Scientist: The target is a sugar ABC transporter ATPase from Burkholderia.

Its sequence: MSDNFTYLVDPVVSLAEAPAEAQRMIAWLQARGIVGAATRVGDLYRDDFRTYGMEAGDLAEIDDVGYPLGPHYASACDANAHLPPSIPNWLEIVVERRVFDAGGGGLEVFCPACDAEQTSLGNAWGIAISNWFDGDDDAPLTCGVCGHRQPMTRWRYEPRWAFGNLGFCFQNWLLSDAFIAEFGAAYGRPLTVVHQHI

The starting minibinder: KKRSFVLAALSRSERKELAELIASGKKLKEDEGFKAHNAGVDLVVYPNEDGKLVFVFEADEEFSKKEQLRIRKRAFNYYGEDNIVIFRKR

Backbone model:
């Protein structure tokens, strides 16, 4: 069963500031009944984990915090959306330095100078990501076609990926455009939308 | 935690190479498999003697149970049910 996650990512907030912004938006969502109380993610999983070769004891090791659907969760969803009970739904908030990928549907990376697709990023891309994780915000890639050199986070990723310290991950919510805009307005800074299909 | 994206990070040409390997019907040993590296993770993919696709993820740090679940879900959803996923710490 595929999953469709929507990440709302702030690509510029510092790791020091991210917790306060996360807490503010949790409160905003809870006040509107969109999410419920903080819950251990291991307790939110149902039978789907066994499909993927995991055991119930493995869930005991997942102490991450998630926010289940609140009584007014539908106000955040597309009017035609259907959230079947068998699909796990919760919000997770990523407050850490993280790559927000779009999933396995295909990644194409294009040079921002010459627009050439990079068919063979190999170790260079992996090194840039590792350096970025270690704190180098300007970890560069060099275009294999034209030689242009620019931070890997400023390259063009299709589908859209994001890199940052704060992301709101709505798991299988089918968020409406109106809600994304309203959330962004309440947040007060630009958010990058990443659609992750797994 | 930071490494659940490795299967998503395969380039178009890497995905084509892997798809061709799978379509070949060959049965291979691990050292003959498709290889990729991203963000400190070594990935090997090979069809074993039973024709099952084996994914080996190797890294310097242990994969958390949440990471393992996300990676297993990707392998299952992208490549089918009959896969084996192995995590190794270097």
């Amino acid at each position: 069963m595929s999953d469709n996650f929507t990440y709302l990512v702030d690509p510029v907030v510092s790791l020091a500031e991210a917790p306060a912004e996360a807490q503010r938006m949790i409160a905003w969502l809870q006040a509107r009944g969109i999410v419920g109380a903080a819950t251990r993610v291991g307790d939110l999983y149902r039978d789907d984990f066994r499909t993927y070769g995991m055991e119930a004891g493995d869930l005991a090791e997942i102490d991450d915090v998630g926010y289940p659907l609140g009584p007014h969760y539908a106000s955040a969803c597309d009017a035609n959306a259907h959230l079947p009970p068998s699909i796990p739904n919760w919000l997770e908030i990523v407050v850490e330095r993280r790559v927000f990928d779009a999933g396995g549907g295909g990644l194409e990376v294009f040079c921002p100078a010459c627009d050439a697709e990079q068919t063979s990023l190999g170790n260079a891309w992996g090194i840039a990501i590792s350096n970025w994780f270690d704190g180098d915000d300007d970890a560069p890639l060099t275009c294999g076609v034209c030689g242009h050199r620019q931070p890997m986070t400023r390259w063009r990723y299709e589908p859209r990926w994001a890199f940052g310290n704060l992301g709101f991950c709505f798991q299988n919510w089918l968020l409406s455009d109106a809600f994304i805009a309203e959330f962004g307005a309440a947040y007060g800074r630009p958010l990058t939308v990443v659609h992750q299909h797994i | 935690k930071k490494r659940s994206f490795v299967l998503a990070a395969l380039s178009r040409s890497e995905r084509k190479e892997l798809a061709e390997l799978i379509a070949s019907g060959k049965k291979l040993k691990e050292d003959e498999g498709f290889k990729a590296h991203n963000a400190g993770v070594d990935l090997v993919v090979y069809p074993n003697e039973d024709g099952k696709l084996v994914f080996v993820f190797e890294a310097d740090e242990e994969f958390s149970k949440k990471e393992q679940l996300r990676i297993r879900k990707r392998a299952f959803n992208y490549y089918g049910e009959d896969n084996i996923v192995i995590f190794r710490k270097r």

All structures and changes in binding here are predictions, not measurements.

What does asparagine in place of the binder's Tyr78 do?

Colleague: Tyr78, in helix 3, touches the target's Gly104 and Ile198 and hydrogen-bonds to the Gly104 and His197 backbone. The mutation is predicted to be neutral, so the start remains the working design. Asparagine only touches Gly104, suggesting those bonds are dispensable.

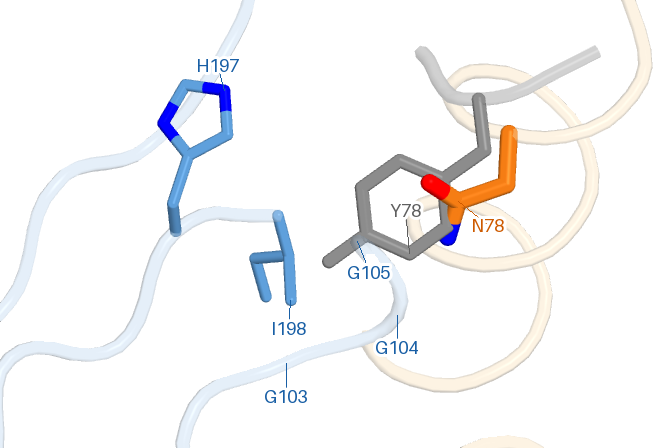
Binder Tyr78 (old, gray) becomes asparagine (new, orange) near target Gly104, His197 and Ile198 (blue). These views use one predicted model apiece and draw its polar contacts as dashes; the text goes by what most predictions agree on, which may be fewer bonds.

Scientist: And arginine in place of Lys66, in the same helix?

Colleague: Lys66 meets target Ile62 and forms salt bridges with Asp64 and Glu92. Predicted affinity holds level, and lysine stays. Arginine keeps these partners, so either positive side chain seems to serve.

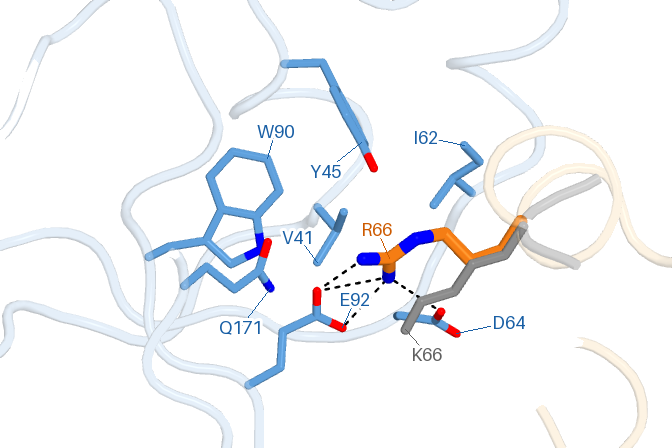
Arginine replaces Lys66 near target Ile62, Asp64 and Glu92.

Scientist: What about tyrosine in place of Phe76?

Colleague: This helix 3 ring rests against target Thr51 and Tyr52. The candidate is about as likely to bind, by the model, and is set aside. Tyrosine makes the same contacts, its hydroxyl apparently adding little.

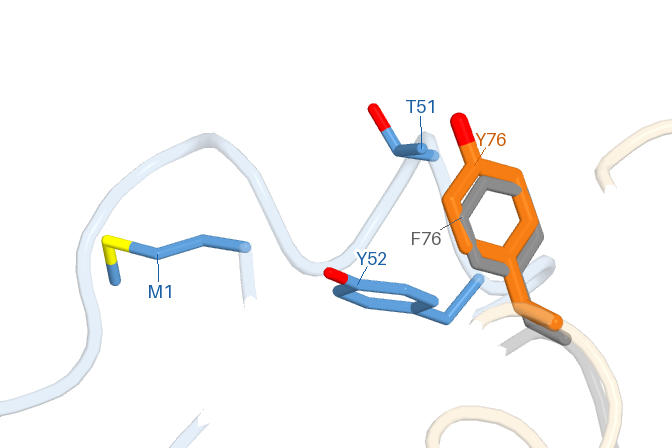
Tyrosine replaces Phe76 beside target Thr51 and Tyr52.

Scientist: Glutamine in place of Ala39?

Colleague: That loop alanine only grazes target Gly126, Ile129 and Ser130. The mutation is computed to be neutral and isn't kept. Glutamine reaches Ile129 and Ser130 and bonds to Gly126's backbone, but losses elsewhere may offset this.

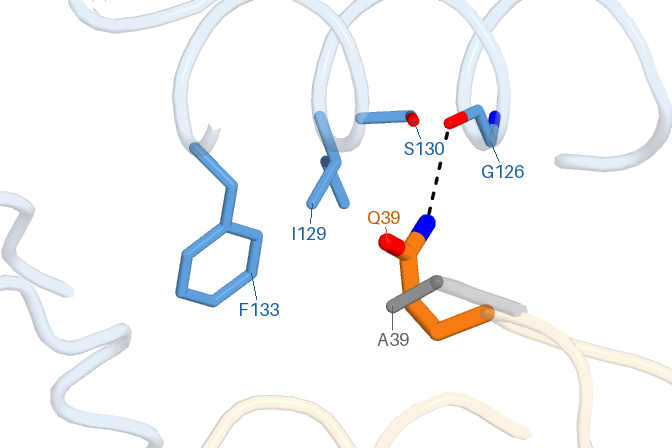
Glutamine replaces Ala39 near target Gly126, Ile129 and Ser130.

Scientist: How does glutamate in place of Ser13 fare?

Colleague: Ser13, in helix 2, hydrogen-bonds to the backbone of target Thr119. Predicted affinity rises, and this becomes the working design. Glutamate bonds to the target's Ser120 side chain and the backbone of Ser120, Leu121 and Gly122. A carboxylate with longer reach probably suits the hydrogen-bond donors there.

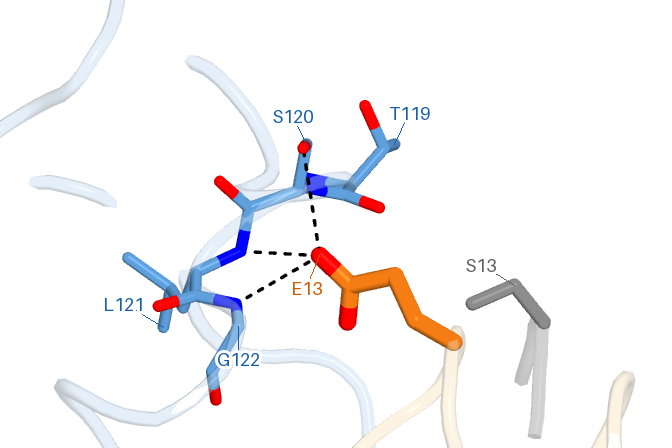
Glutamate replaces Ser13 alongside target Thr119 through Gly122.

Scientist: And phenylalanine in place of Leu69?

Colleague: Leu69, in helix 3, nestles among target Tyr45, Tyr52 and Met54. Against the new working design, the mutation is computed to be unfavorable. The ring gains target Asp48 and Phe49 but loses Tyr45, perhaps fitting less well than branched leucine.

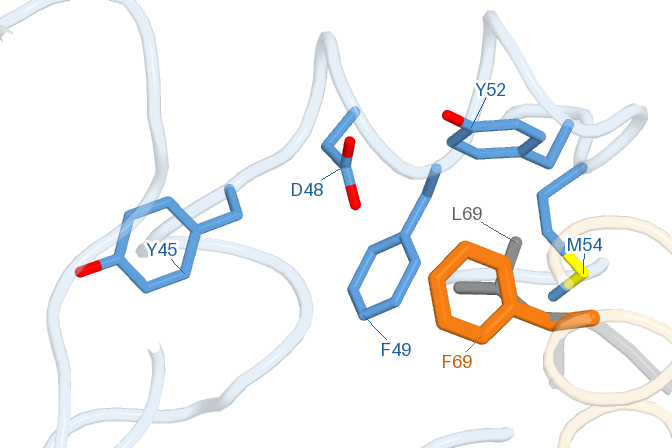
Phenylalanine replaces Leu69 among target Tyr45, Phe49, Tyr52 and Met54.

Scientist: Leucine in place of Lys73, one turn along?

Colleague: Lys73 pairs with target Asp3 and touches Tyr52. This candidate is less likely to bind, by the model. Leucine contacts target Tyr52 and Ile198, which apparently cannot make up for the lost salt bridge.

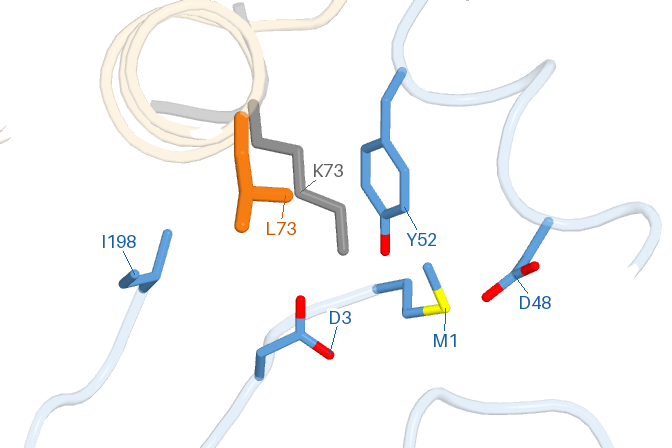
Leucine replaces Lys73 near target Asp3, Tyr52 and Ile198.

Scientist: What happens with leucine in place of Ala39?

Colleague: In the working design, Ala39 touches target Phe133, and its backbone bonds to Ser130. Predicted affinity falls sharply. Leucine trades both for contact with Ile129. Since glutamine is tolerated in the starting design, shape or lack of polarity may matter more than size alone.

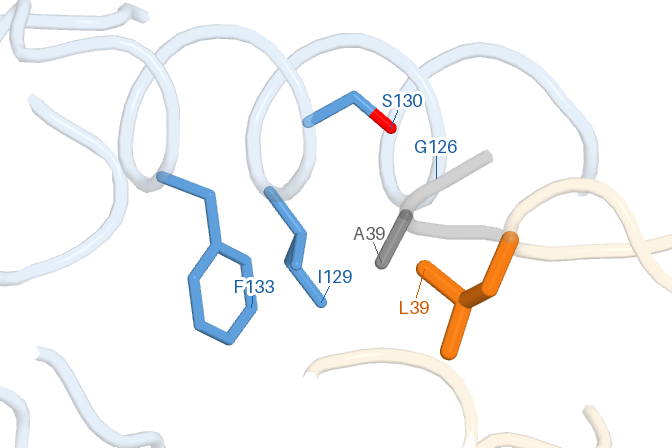
Leucine replaces Ala39 beside target Ile129, Ser130 and Phe133.

Scientist: Tyrosine in place of Arg15?

Colleague: From helix 2, Arg15 hydrogen-bonds to the backbone of target Gly104. The mutation is predicted to be strongly deleterious. Tyrosine lies against Gly105 and Gly106 without that bond, while binder Phe5 loses target Ile129, so the ring may unsettle the wider interface.

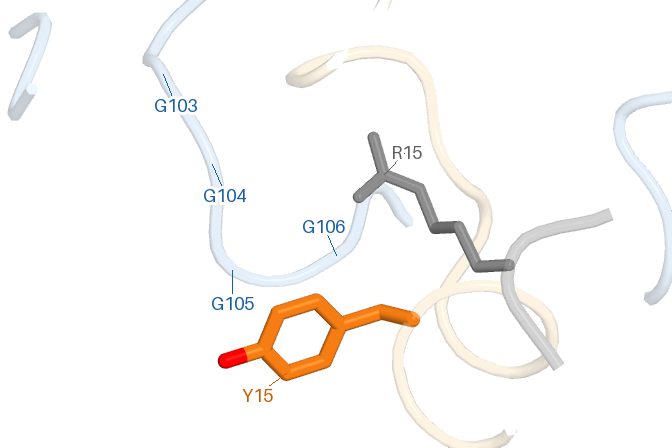
Tyrosine replaces Arg15 along target Gly103 through Gly106.

Scientist: And histidine in place of Ala8?

Colleague: Ala8, in helix 1, tucks against target Asp101, Gly103 and Trp161. Predicted affinity falls. Histidine bonds to Gly104's backbone but leaves Asp101 and Trp161, and binder Arg15 loses its own Gly104 bond. A small residue probably fits better.

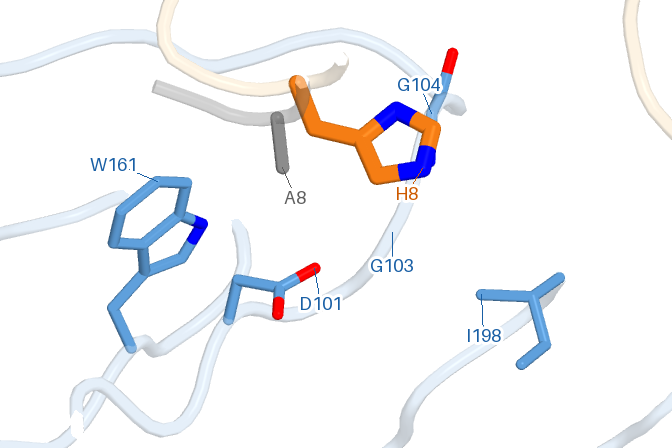
Histidine replaces Ala8 near target Asp101, Gly104 and Trp161.

Scientist: What about arginine in place of Glu13?

Colleague: Glu13 holds the target backbone from Ser120 to Gly122. The reversal is computed to be unfavorable. Arginine merely brushes Thr119 and Ser120, probably because its side chain cannot accept hydrogen bonds as glutamate and serine can.

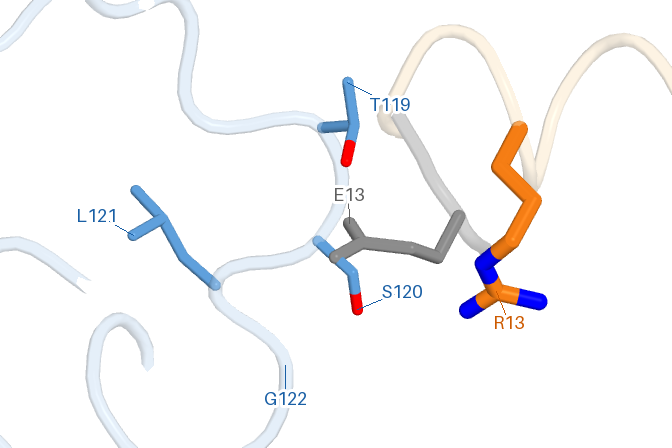
Arginine replaces Glu13 near target Thr119 through Gly122.

Scientist: Glutamate in place of Arg72?

Colleague: Arg72, in helix 3, lies across target Tyr52 and Met54. By the model, this candidate is far less likely to bind. Glutamate finds no lasting contact, perhaps being too short and ill-suited to a region rich in acidic residues.

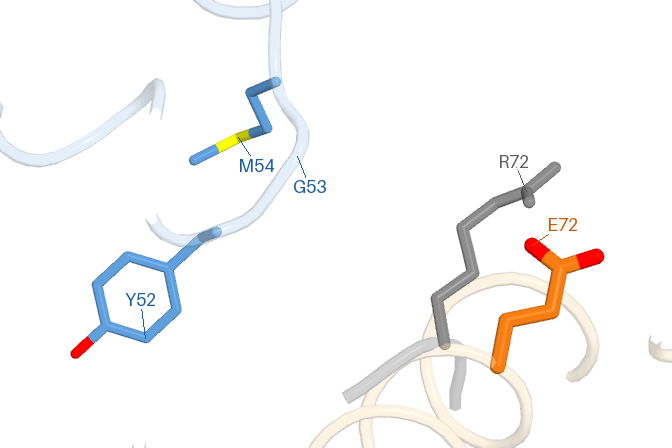
Glutamate replaces Arg72 near target Tyr52, Gly53 and Met54.

Scientist: How about histidine in place of Phe5?

Colleague: Phe5, in helix 1, sits against target Val99, Asp101, Ile129 and Phe133. The mutation is predicted to be deleterious. Histidine retains only Val99 and Phe133, suggesting this largely hydrophobic patch prefers the bigger, nonpolar ring.

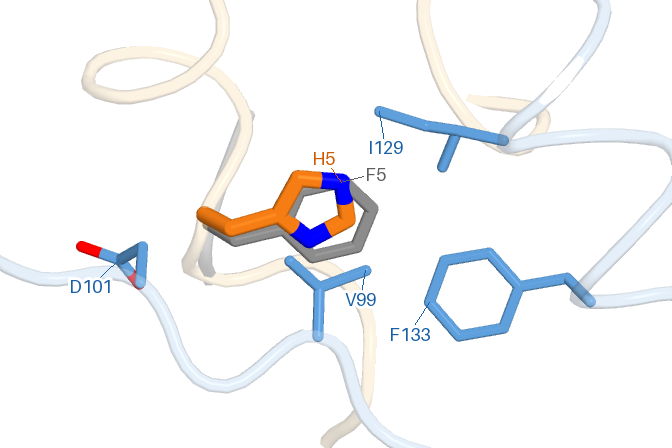
Histidine replaces Phe5 among target Val99, Asp101, Ile129 and Phe133.

Scientist: And tyrosine in place of Leu69?

Colleague: Leucine still contacts target Tyr45, Tyr52 and Met54. With tyrosine, predicted affinity falls. It hydrogen-bonds to target Asp48 and reaches Phe49 but, like phenylalanine, loses Tyr45. Both results suggest an aromatic ring is a poorer shape here.

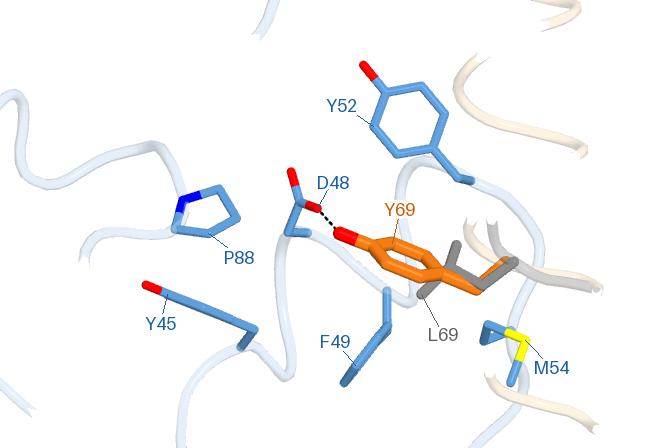
Tyrosine replaces Leu69 near target Tyr45, Asp48, Phe49 and Tyr52.

Scientist: Tyrosine in place of Lys1, in the N-terminal loop?

Colleague: Lys1 leans on target Phe133 and bonds to its backbone. The mutation is computed to be unfavorable. Tyrosine instead bonds to target Glu92 and Gln171 and touches Val94 and Arg98. These contacts don't readily explain the decline.

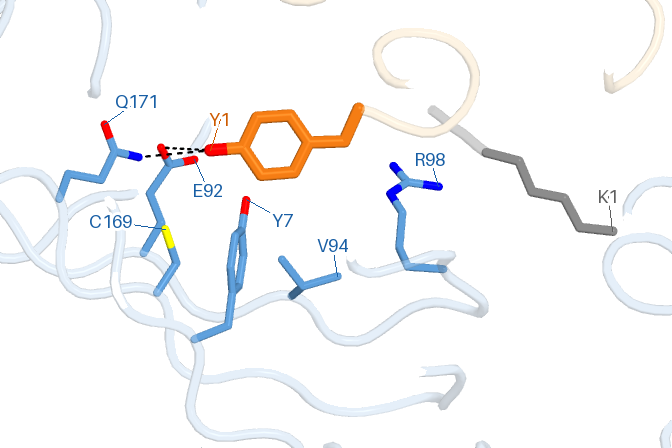
Tyrosine replaces Lys1 near target Glu92, Arg98 and Gln171, with the old binder overlaid on the new pose.

Scientist: What does aspartate in place of Lys2 do?

Colleague: Lys2, in the same loop, rests against target Arg98. The mutation is predicted to be beneficial and joins the working design. Aspartate forms a salt bridge with Arg98, which likely outweighs repulsion from the target's nearby Glu96.

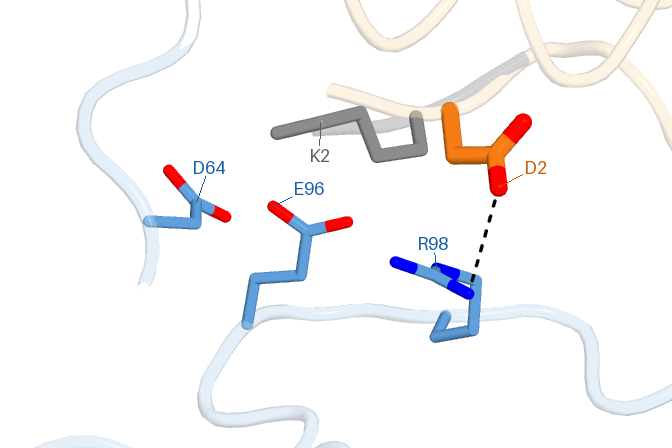
Aspartate replaces Lys2 beside target Glu96 and Arg98.

Scientist: And phenylalanine in place of Lys65?

Colleague: Lys65, in helix 3, touches target Glu61 and forms a salt bridge with Asp58. Predicted affinity is essentially unchanged, so lysine stays. The ring meets target Met54 instead, possibly exchanging charge pairing for comparable hydrophobic contact.

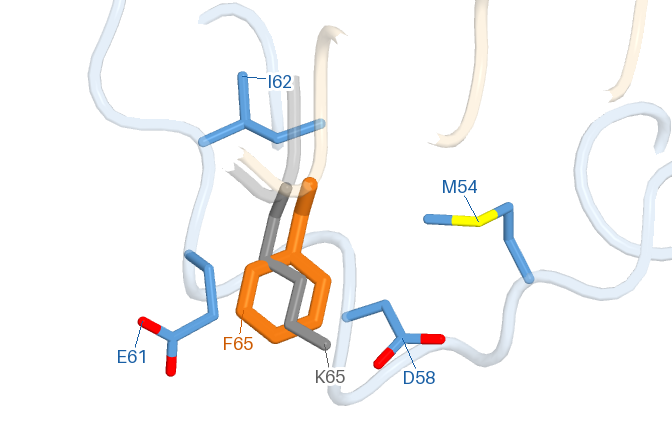
Phenylalanine replaces Lys65 near target Met54, Asp58 and Glu61.

Scientist: Which candidate comes out best overall?

Colleague: The one with glutamate in place of Ser13 and aspartate in place of Lys2. By the model, it is far more likely to bind than the start, and its interface is predicted with confidence.

Its sequence: KDRSFVLAALSREERKELAELIASGKKLKEDEGFKAHNAGVDLVVYPNEDGKLVFVFEADEEFSKKEQLRIRKRAFNYYGEDNIVIFRKR

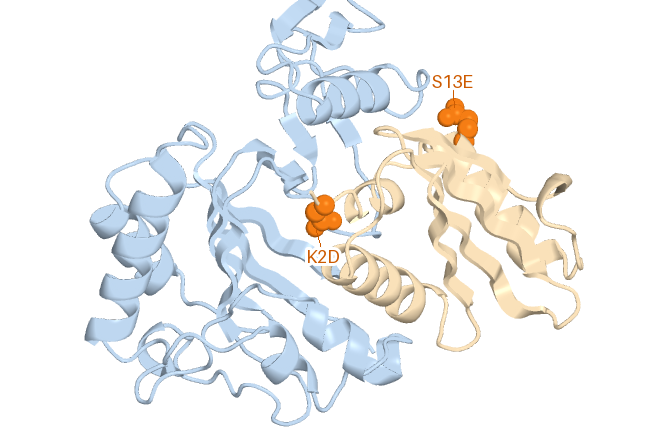
The whole complex shows the target in pale blue and the binder in pale orange, with Asp2 and Glu13 as orange spheres.

Scientist: So what does this target want from a binder?

Colleague: The predictions favor acidic side chains at binder position 2, facing target Arg98, and position 13, near target Ser120, although Glu13's hydrogen bonds don't reappear in the final complex. They favor nonpolar contact from Phe5, a small Ala8 and an aliphatic Leu69. Long, basic residues also carry the modelled interface: binder Arg15 at target Gly104, Arg72 across Tyr52 and Met54, and Lys73 paired with Asp3. Binder positions 65, 66, 76 and 78 each tolerate the alternative tried.

The predictions argue most strongly against tyrosine at 15, leucine at 39 and glutamate at 72. They also disfavor aromatic rings at 69, histidine at 5 or 8, tyrosine at 1, arginine at 13 and leucine at 73.